Researcher: The target is an HTH LytTR-type domain-containing protein from Coriobacteriia.

Target sequence: MNVRHIEREGQDEIDVLVTSAPGDQDAAQLVGRLQSFGQMVVGFEPGSIVRRPIPLDELLLIEVRADLVLVRTTDGSELESPLRLYELEEALRGSPVIRASKQVLVNFDKVVSIRPELNRRLLLRLEGGTDVLVTRTYVPNIKRLLGSNPRRN

Starting minibinder sequence: SKNERANLAMIERIVAFTKKSLKKMGRDVEPGKPARIKANGYMTVITPILDKDGNVVLTLTNTFKLLPDQ

Predicted structure:
């Protein structure tokens, strides 16, 4: 019989404890995904100064269009980000949001299928039917992510 | 309270995300009935995650501080 006393300071944030069998690699991978789950980006509705937080699990992609940085959500909404694309990429480091091209970040958790394209590119099909082209320079980003989760292959 | 409702709603999203994540890893699971415990100024929500046979394959334990309504 083992007895432990654990004292904890109060936290304003929700604590998340994952309990699994020893050596469960899927549980370990889940913990990594949960660590970025609570991240949000901030956007503005078109023509509004009102900020709206966008949780990552509602984020489909971020793209530059007509010099605007636009966040597309899974429900079809589109919001303007006050940040440049490279700033969003840095803020979301370690999350499933990765650079697919000079002008696009994609939430890889929303990718349904991947197929090769000409000139060493990839085509990503997202939830809801949107396609994202991964240009040659950024294909290693996708391959690196696929190597960390071989069951998706 | 507003704080309690917001945290319970977030926990439901965490559970849904867990199911979706495990499905992408090739594991079909369903969340079981959560247990809720209020003690010592905290809420603890324990959600078993079940395989198709009803076996618990992992458990989520979420704890947050109960704050008075404002």
């Amino acid at each position: 019989m083992n007895v432990r006393h654990i004292e904890r300071e109060g936290q304003d944030e929700i604590d998340v404890l994952v309990t699994s069998a020893p050596g469960d690699q899927d549980a370990a991978q889940l913990v990594g995904r949960l660590q970025s789950f609570g991240q949000m980006v901030v956007g503005f509705e078109p023509g509004s100064i009102v900020r709206r937080p966008i949780p990552l699990d509602e984020l489909l992609l971020i793209e530059v269009r007509a010099d605007l940085v636009l966040v597309r959500t899974t429900d079809g909404s589109e919001l303007e980000s006050p940040l440049r694309l490279y700033e969003l990429e840095e803020a979301l480091r370690g999350s499933p949001v990765i650079r697919a091209s000079k002008q696009v970040l994609v939430n890889f958790d929303k990718v349904v299928s991947i197929r090769p394209e000409l000139n060493r590119r990839l085509l990503l099909r997202l939830e809801g039917g949107t396609d994202v082209l991964v240009t040659r320079t950024y294909v290693p980003n996708i391959k690196r992510l696929l190597g960390s989760n071989p069951r998706r292959n | 309270s507003k704080n309690e409702r917001a945290n319970l709603a977030m926990i439901e999203r965490i559970v849904a995300f867990t199911k979706k994540s495990l499905k992408k890893m090739g594991r079909d699971v369903e969340p079981g009935k959560p247990a809720r415990i209020k003690a010592n100024g905290y809420m603890t929500v324990i959600t078993p995650i079940l395989d198709k046979d009803g076996n618990v394959v992992l458990t989520l334990t979420n704890t947050f501080k109960l704050l008075p309504d404002q």

Modeller: All structures and binding effects here are computed predictions, not experimental measurements.

Researcher: Does changing binder Gly26 to Gln damage the interface?

Modeller: Yes, predicted binding suffers badly, so the starting design remains the incumbent. The loop glycine has no stable contact, and the variant cannot be placed reliably on the target, leaving the cause unclear.

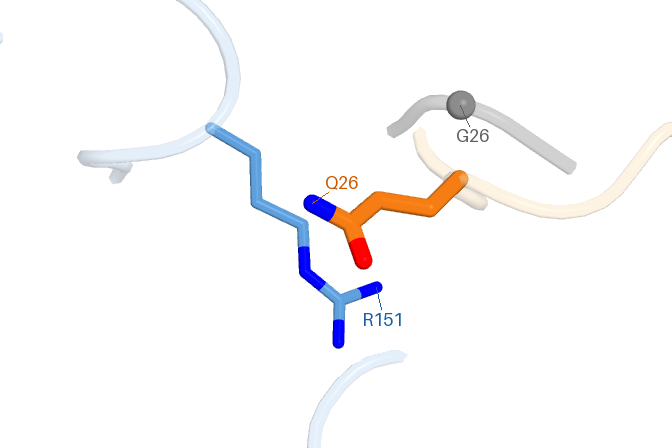
Binder Gly26 to Gln overlaid on the earlier pose near target Arg151, with the old side chain gray, the new orange and target residues blue. Dashes in these pictures mark polar contacts in a single prediction; the description keeps to bonds found in a majority of the models.

Researcher: Is binding enhanced by Arg13 to Lys, Ser21 to Val and Lys24 to Glu in the binder's first helix?

Modeller: No, the prediction is essentially unaltered, and the incumbent stays. Glu24 turns a like-charge encounter with target Arg33 into a salt bridge, but sits near the negative target Asp109. Lys13 loses salt bridges to target Asp57 and Glu58, while Val21 gives up a hydrogen bond to Arg33 and adds contact with target Leu30. Gains and losses may cancel.

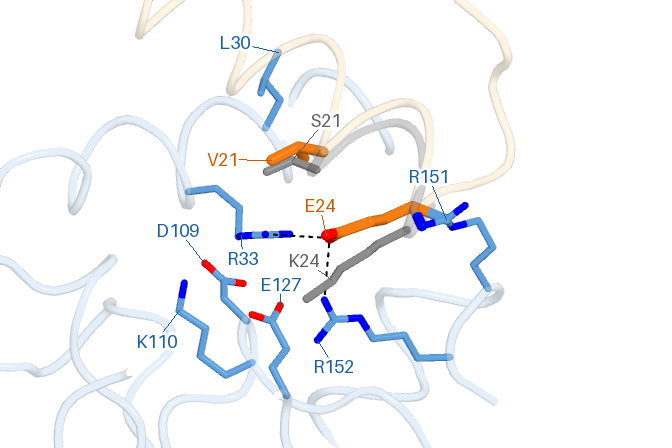
Binder Lys24 to Glu and Ser21 to Val, with target Leu30, Arg33 and Asp109.

Researcher: With binder Phe17 to Tyr, Lys24 to Thr and Asn62 to Phe, is binding tightened or loosened?

Modeller: Tightened, by the look of the model, making this the incumbent. Tyr17 keeps the ring against target Arg33, Leu34 and Phe37, adding hydrogen bonds to Arg33 and target Asp109. Thr24 removes a positive charge near Arg33 and rests on target Phe108. On the binder's third strand, Phe62 trades a hydrogen bond for hydrophobic contact spanning target Ile14 and Val16. Any of these could contribute.

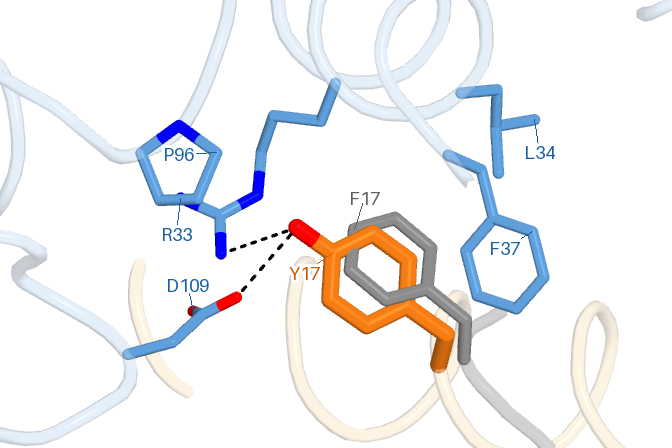
Binder Phe17 to Tyr among target Arg33, Leu34, Phe37 and Asp109.

Researcher: After binder Ile14 to Leu and Gly26 to Gln, does binding go down?

Modeller: No, predicted binding goes up, and both replacements enter the incumbent. Leu14 lies against target Phe37, as isoleucine did, and Gln26 hydrogen-bonds to the backbone of target Leu146. The same glutamine fared badly in the starting design, so its effect seems to depend on the surrounding residues.

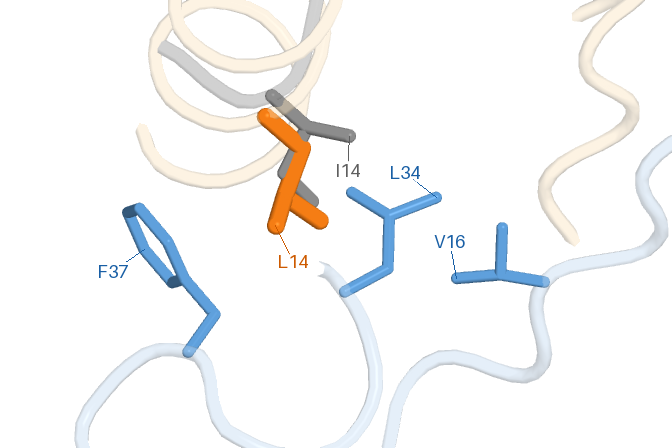
Binder Ile14 to Leu beside target Val16, Leu34 and Phe37.

Researcher: Do binder Lys52 to Gln, Leu60 to His and Thr63 to Asn harm the interface?

Modeller: Yes, predicted binding suffers severely, with no dependable docking, so we keep the incumbent. Lys52 has no lasting contact, but Leu60 covers target Val18 and Thr63 pairs backbones with target Asp15. Polar histidine may suit that hydrophobic spot poorly, and asparagine favors strands less than threonine does.

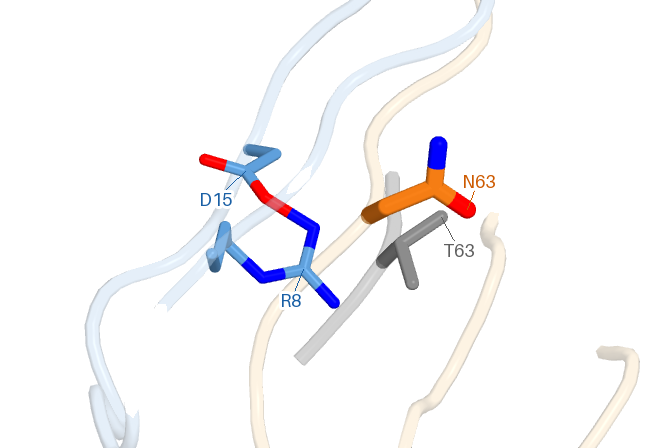
Binder Thr63 to Asn overlaid on the earlier pose, with target Arg8 and Asp15.

Researcher: Is binding enhanced by binder Met25 to Thr and Lys52 to Tyr?

Modeller: No, it is greatly diminished in the model, and both are dropped. At the helix end, Met25 spans target Asp26, Gln29 and Leu30, whereas the shorter threonine reaches only Asp26. Binder Gln26 also loses its hydrogen bond. Neither residue at position 52 holds a contact, so I suspect the lost methionine.

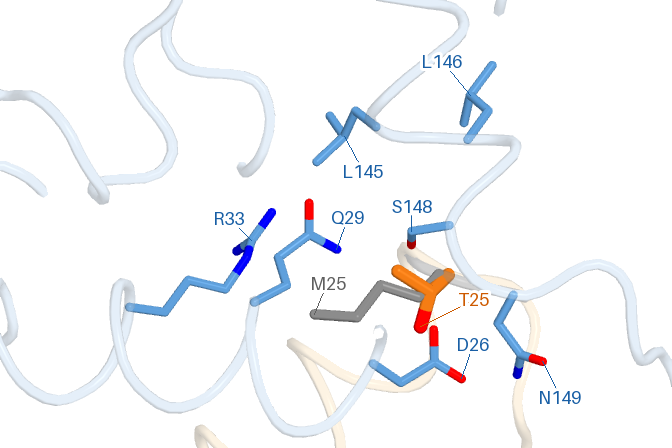
Binder Met25 to Thr near target Asp26, Gln29 and Leu146.

Researcher: Does Ala6 to Glu, early in the binder's first helix, tighten or loosen binding?

Modeller: It loosens it considerably, the prediction suggests, so alanine stays. The binder shifts and its Gln26 loses the bond to target Leu146. Neither alanine nor glutamate engages the target consistently, so the contacts do not explain the shift.

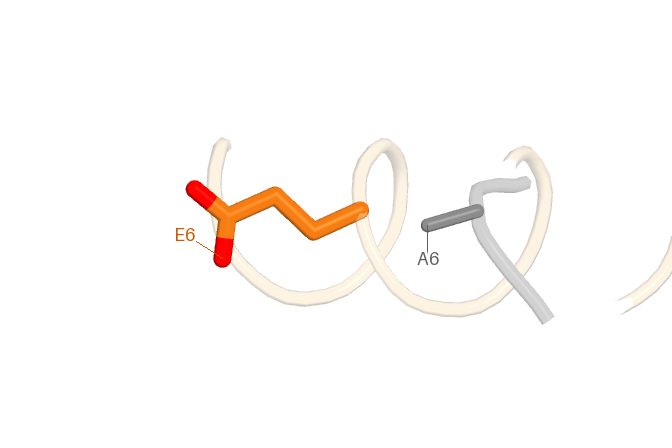
Binder Ala6 to Glu, with the old binder overlaid on the new pose and no target residue close enough to draw.

Researcher: Does binding fall after binder Gln26 to Tyr and Tyr42 to Asp?

Modeller: Yes, predicted binding falls, and the incumbent stands. Tyr26 engages target Asn149 instead of Leu146, and Asp42, on the second strand, loses a faint contact with target Arg8. Binder Met25 also leaves target Leu30. The two replacements' effects cannot be separated.

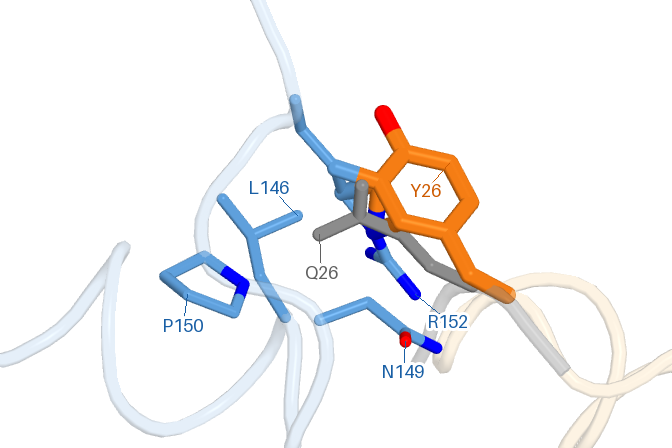
Binder Gln26 to Tyr, with target Leu146, Asn149 and Pro150.

Researcher: Does binder Leu67 to Trp damage the interface?

Modeller: No, it likely benefits predicted binding, and it joins the incumbent. The leucine, in the binder's tail, only grazes target Asp12, and tryptophan makes no persistent contact, so the interface offers no explanation.

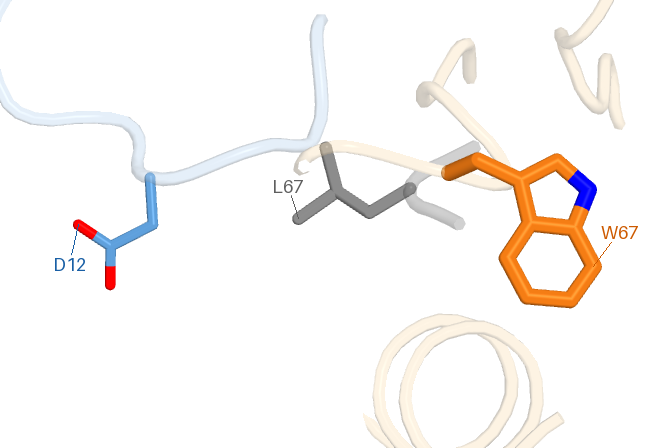
Binder Leu67 to Trp near target Asp12.

Researcher: Is binding enhanced by binder Arg27 to Leu and Leu58 to Met?

Modeller: No, the model has it sharply diminished, so neither is kept. Uncharged leucine cannot make the loop arginine's salt bridges to target Asp24 and Asp26. Position 58 moves from target Ser20 and Leu30 to Asp26 and Ala27, and binder Met25 loses Leu30 too. Both charge pairing and hydrophobic cover may matter here.

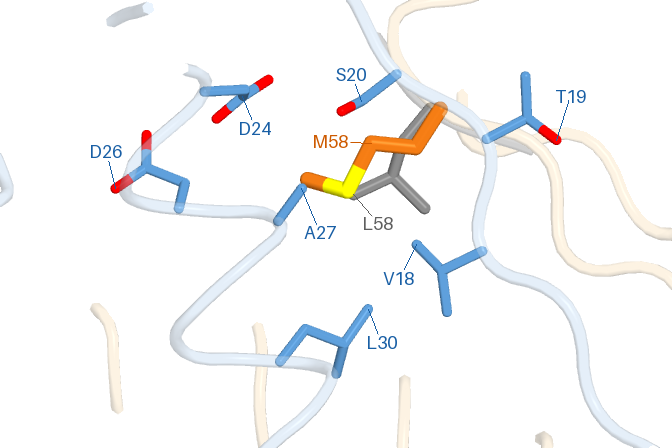
Binder Leu58 to Met among target Ser20, Asp26, Ala27 and Leu30.

Researcher: With binder Leu58 to Pro alone, is binding tightened or loosened?

Modeller: Greatly loosened, by the look of the prediction, which finds no convincing complex. Leucine stays, against target Ser20 and Leu30. Proline's constrained backbone may distort the strand just before binder Thr59 pairs with target Thr19.

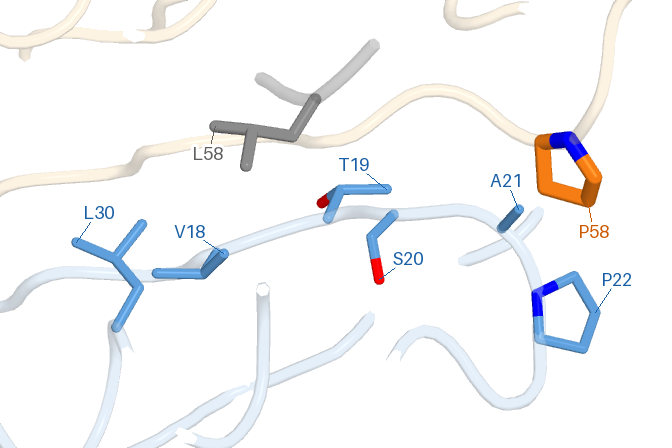
Binder Leu58 to Pro overlaid on the earlier pose, with target Thr19, Ser20 and Leu30.

Researcher: After binder Asn3 to Gln and Lys65 to Arg, does binding go down?

Modeller: No, it stays level in the model, and the incumbent is unchanged. Both original residues brush target Glu13, while Gln3 skims target Asp12 and Arg65 skims target Gly10 and Gln11. Such conservative changes at the rim probably matter little.

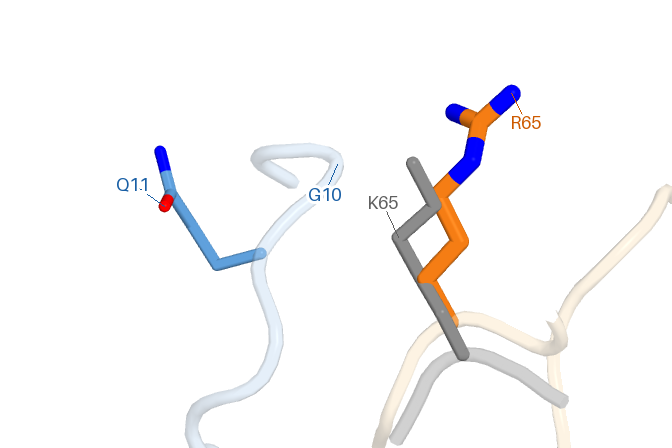
Binder Lys65 to Arg beside target Gly10 and Gln11.

Researcher: Does binder Leu14 to Tyr hurt the interface?

Modeller: No, predicted binding holds, though leucine is retained. Tyrosine keeps the contact with target Phe37 and adds target Leu34. There seems to be room for a ring, but no clear reward.

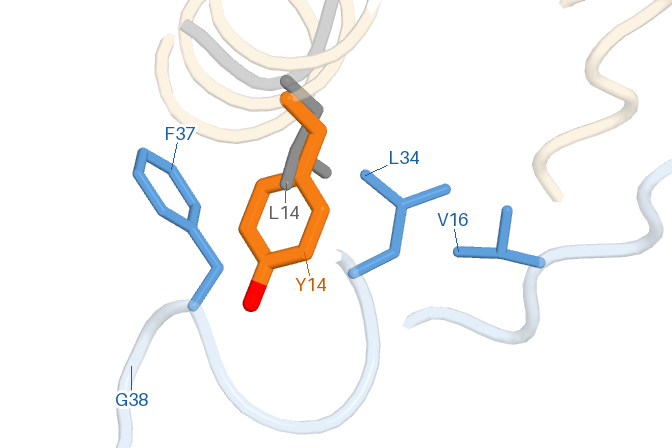
Binder Leu14 to Tyr, with target Leu34 and Phe37.

Researcher: Is binding enhanced by binder Tyr17 to His and Phe64 to Tyr?

Modeller: No, predicted binding is much diminished, and both are discarded. His17 still meets target Phe37 but loses target Asp109, as does binder Lys20. Tyr64 sits on target Ile14 just as phenylalanine did. Histidine's shorter reach is the likelier cause, though it is not isolated.

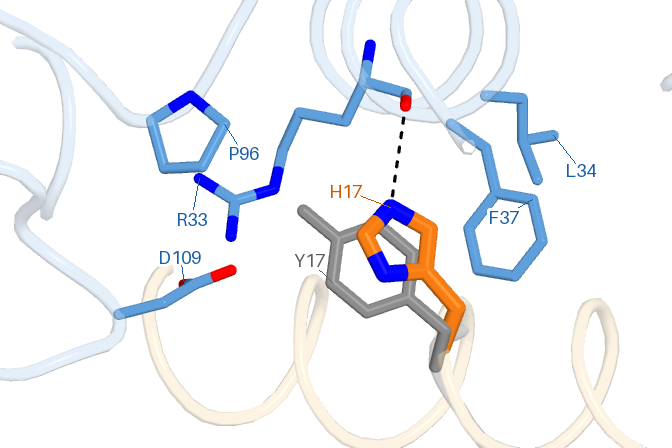
Binder Tyr17 to His among target Arg33, Phe37 and Asp109.

Researcher: Do binder Tyr17 to Phe, Thr24 to Lys and Phe62 to Ala tighten or loosen binding?

Modeller: They loosen it markedly in the model, so the incumbent stays. Phe17 lacks the hydroxyl that bonds to target Asp109. Lys24 leaves target Phe108 and forms a salt bridge with Asp109, but brings positive charge back near target Arg33. Ala62 scarcely reaches target Ile14 and Val16. This fits the earlier gain at these positions without singling one out.

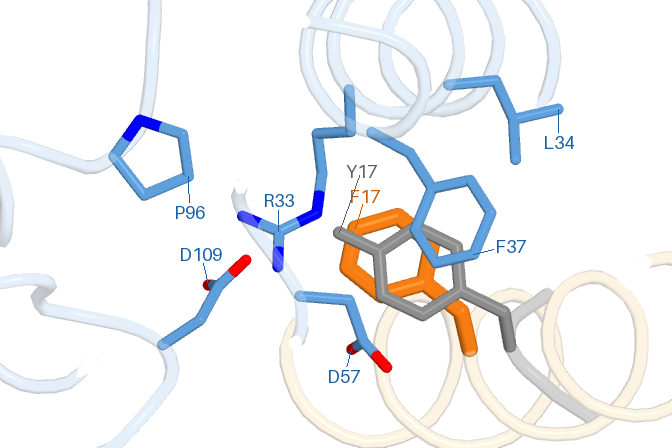
Binder Tyr17 to Phe, with target Arg33, Phe37 and Asp109.

Researcher: Does binding drop after binder Thr59 to Val, Leu60 to Val and Phe64 to Ala?

Modeller: Yes, predicted binding drops steeply, and none is adopted. Val59 preserves the backbone pairing with target Thr19, and Val60 still touches target Val18. Ala64, however, hardly covers target Ile14, and binder Tyr17 loses target Asp109. Smaller side chains may leave the hydrophobic face underfilled.

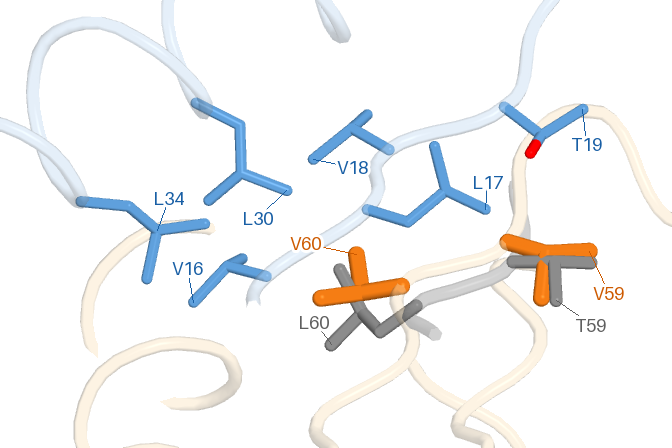
Binder Thr59 to Val and Leu60 to Val along target Leu17, Val18 and Thr19.

Researcher: Which design is best overall, and what does this target want?

Modeller: The incumbent, predicted to bind far better than the start, with a confidently modelled interface. It carries Ile14 to Leu, Phe17 to Tyr, Lys24 to Thr, Gly26 to Gln, Asn62 to Phe and Leu67 to Trp.

Final sequence: SKNERANLAMIERLVAYTKKSLKTMQRDVEPGKPARIKANGYMTVITPILDKDGNVVLTLTFTFKLWPDQ

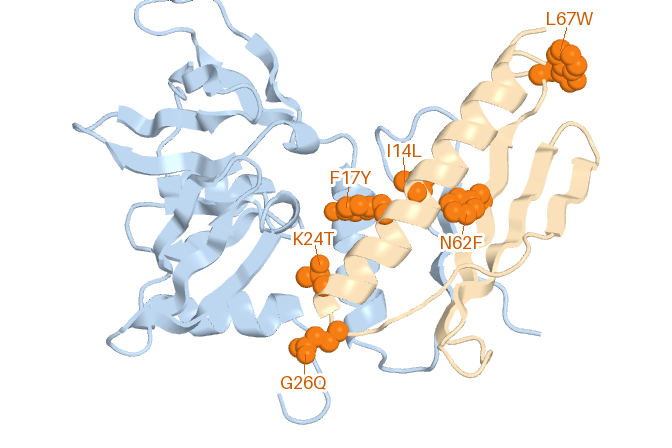
The final complex, with the target pale blue, the binder pale orange and side chains that differ from the start as orange spheres.

Modeller: The predictions favor a strand whose backbone at binder positions 59, 61 and 63 pairs with target Thr19, Leu17 and Asp15. Large hydrophobic residues at 58, 60, 62 and 64 cover target Leu30, Val18, Val16 and Ile14.

On the binder's helix, they favor a hydrophobic residue at 14 against target Phe37, tyrosine at 17 reaching target Asp109, neutral threonine at 24 and long methionine at 25. In the following loop, Arg27 complements target Asp24 and Asp26, while Gln26 suits only some backgrounds.

The predictions argue against proline or polar substitutions at the strand's hydrophobic positions, shrinking the large side chains, and removing Arg27's charge, although most of that evidence comes from combined replacements. They also favor Trp67 and disfavor Glu6, for reasons the contacts do not reveal.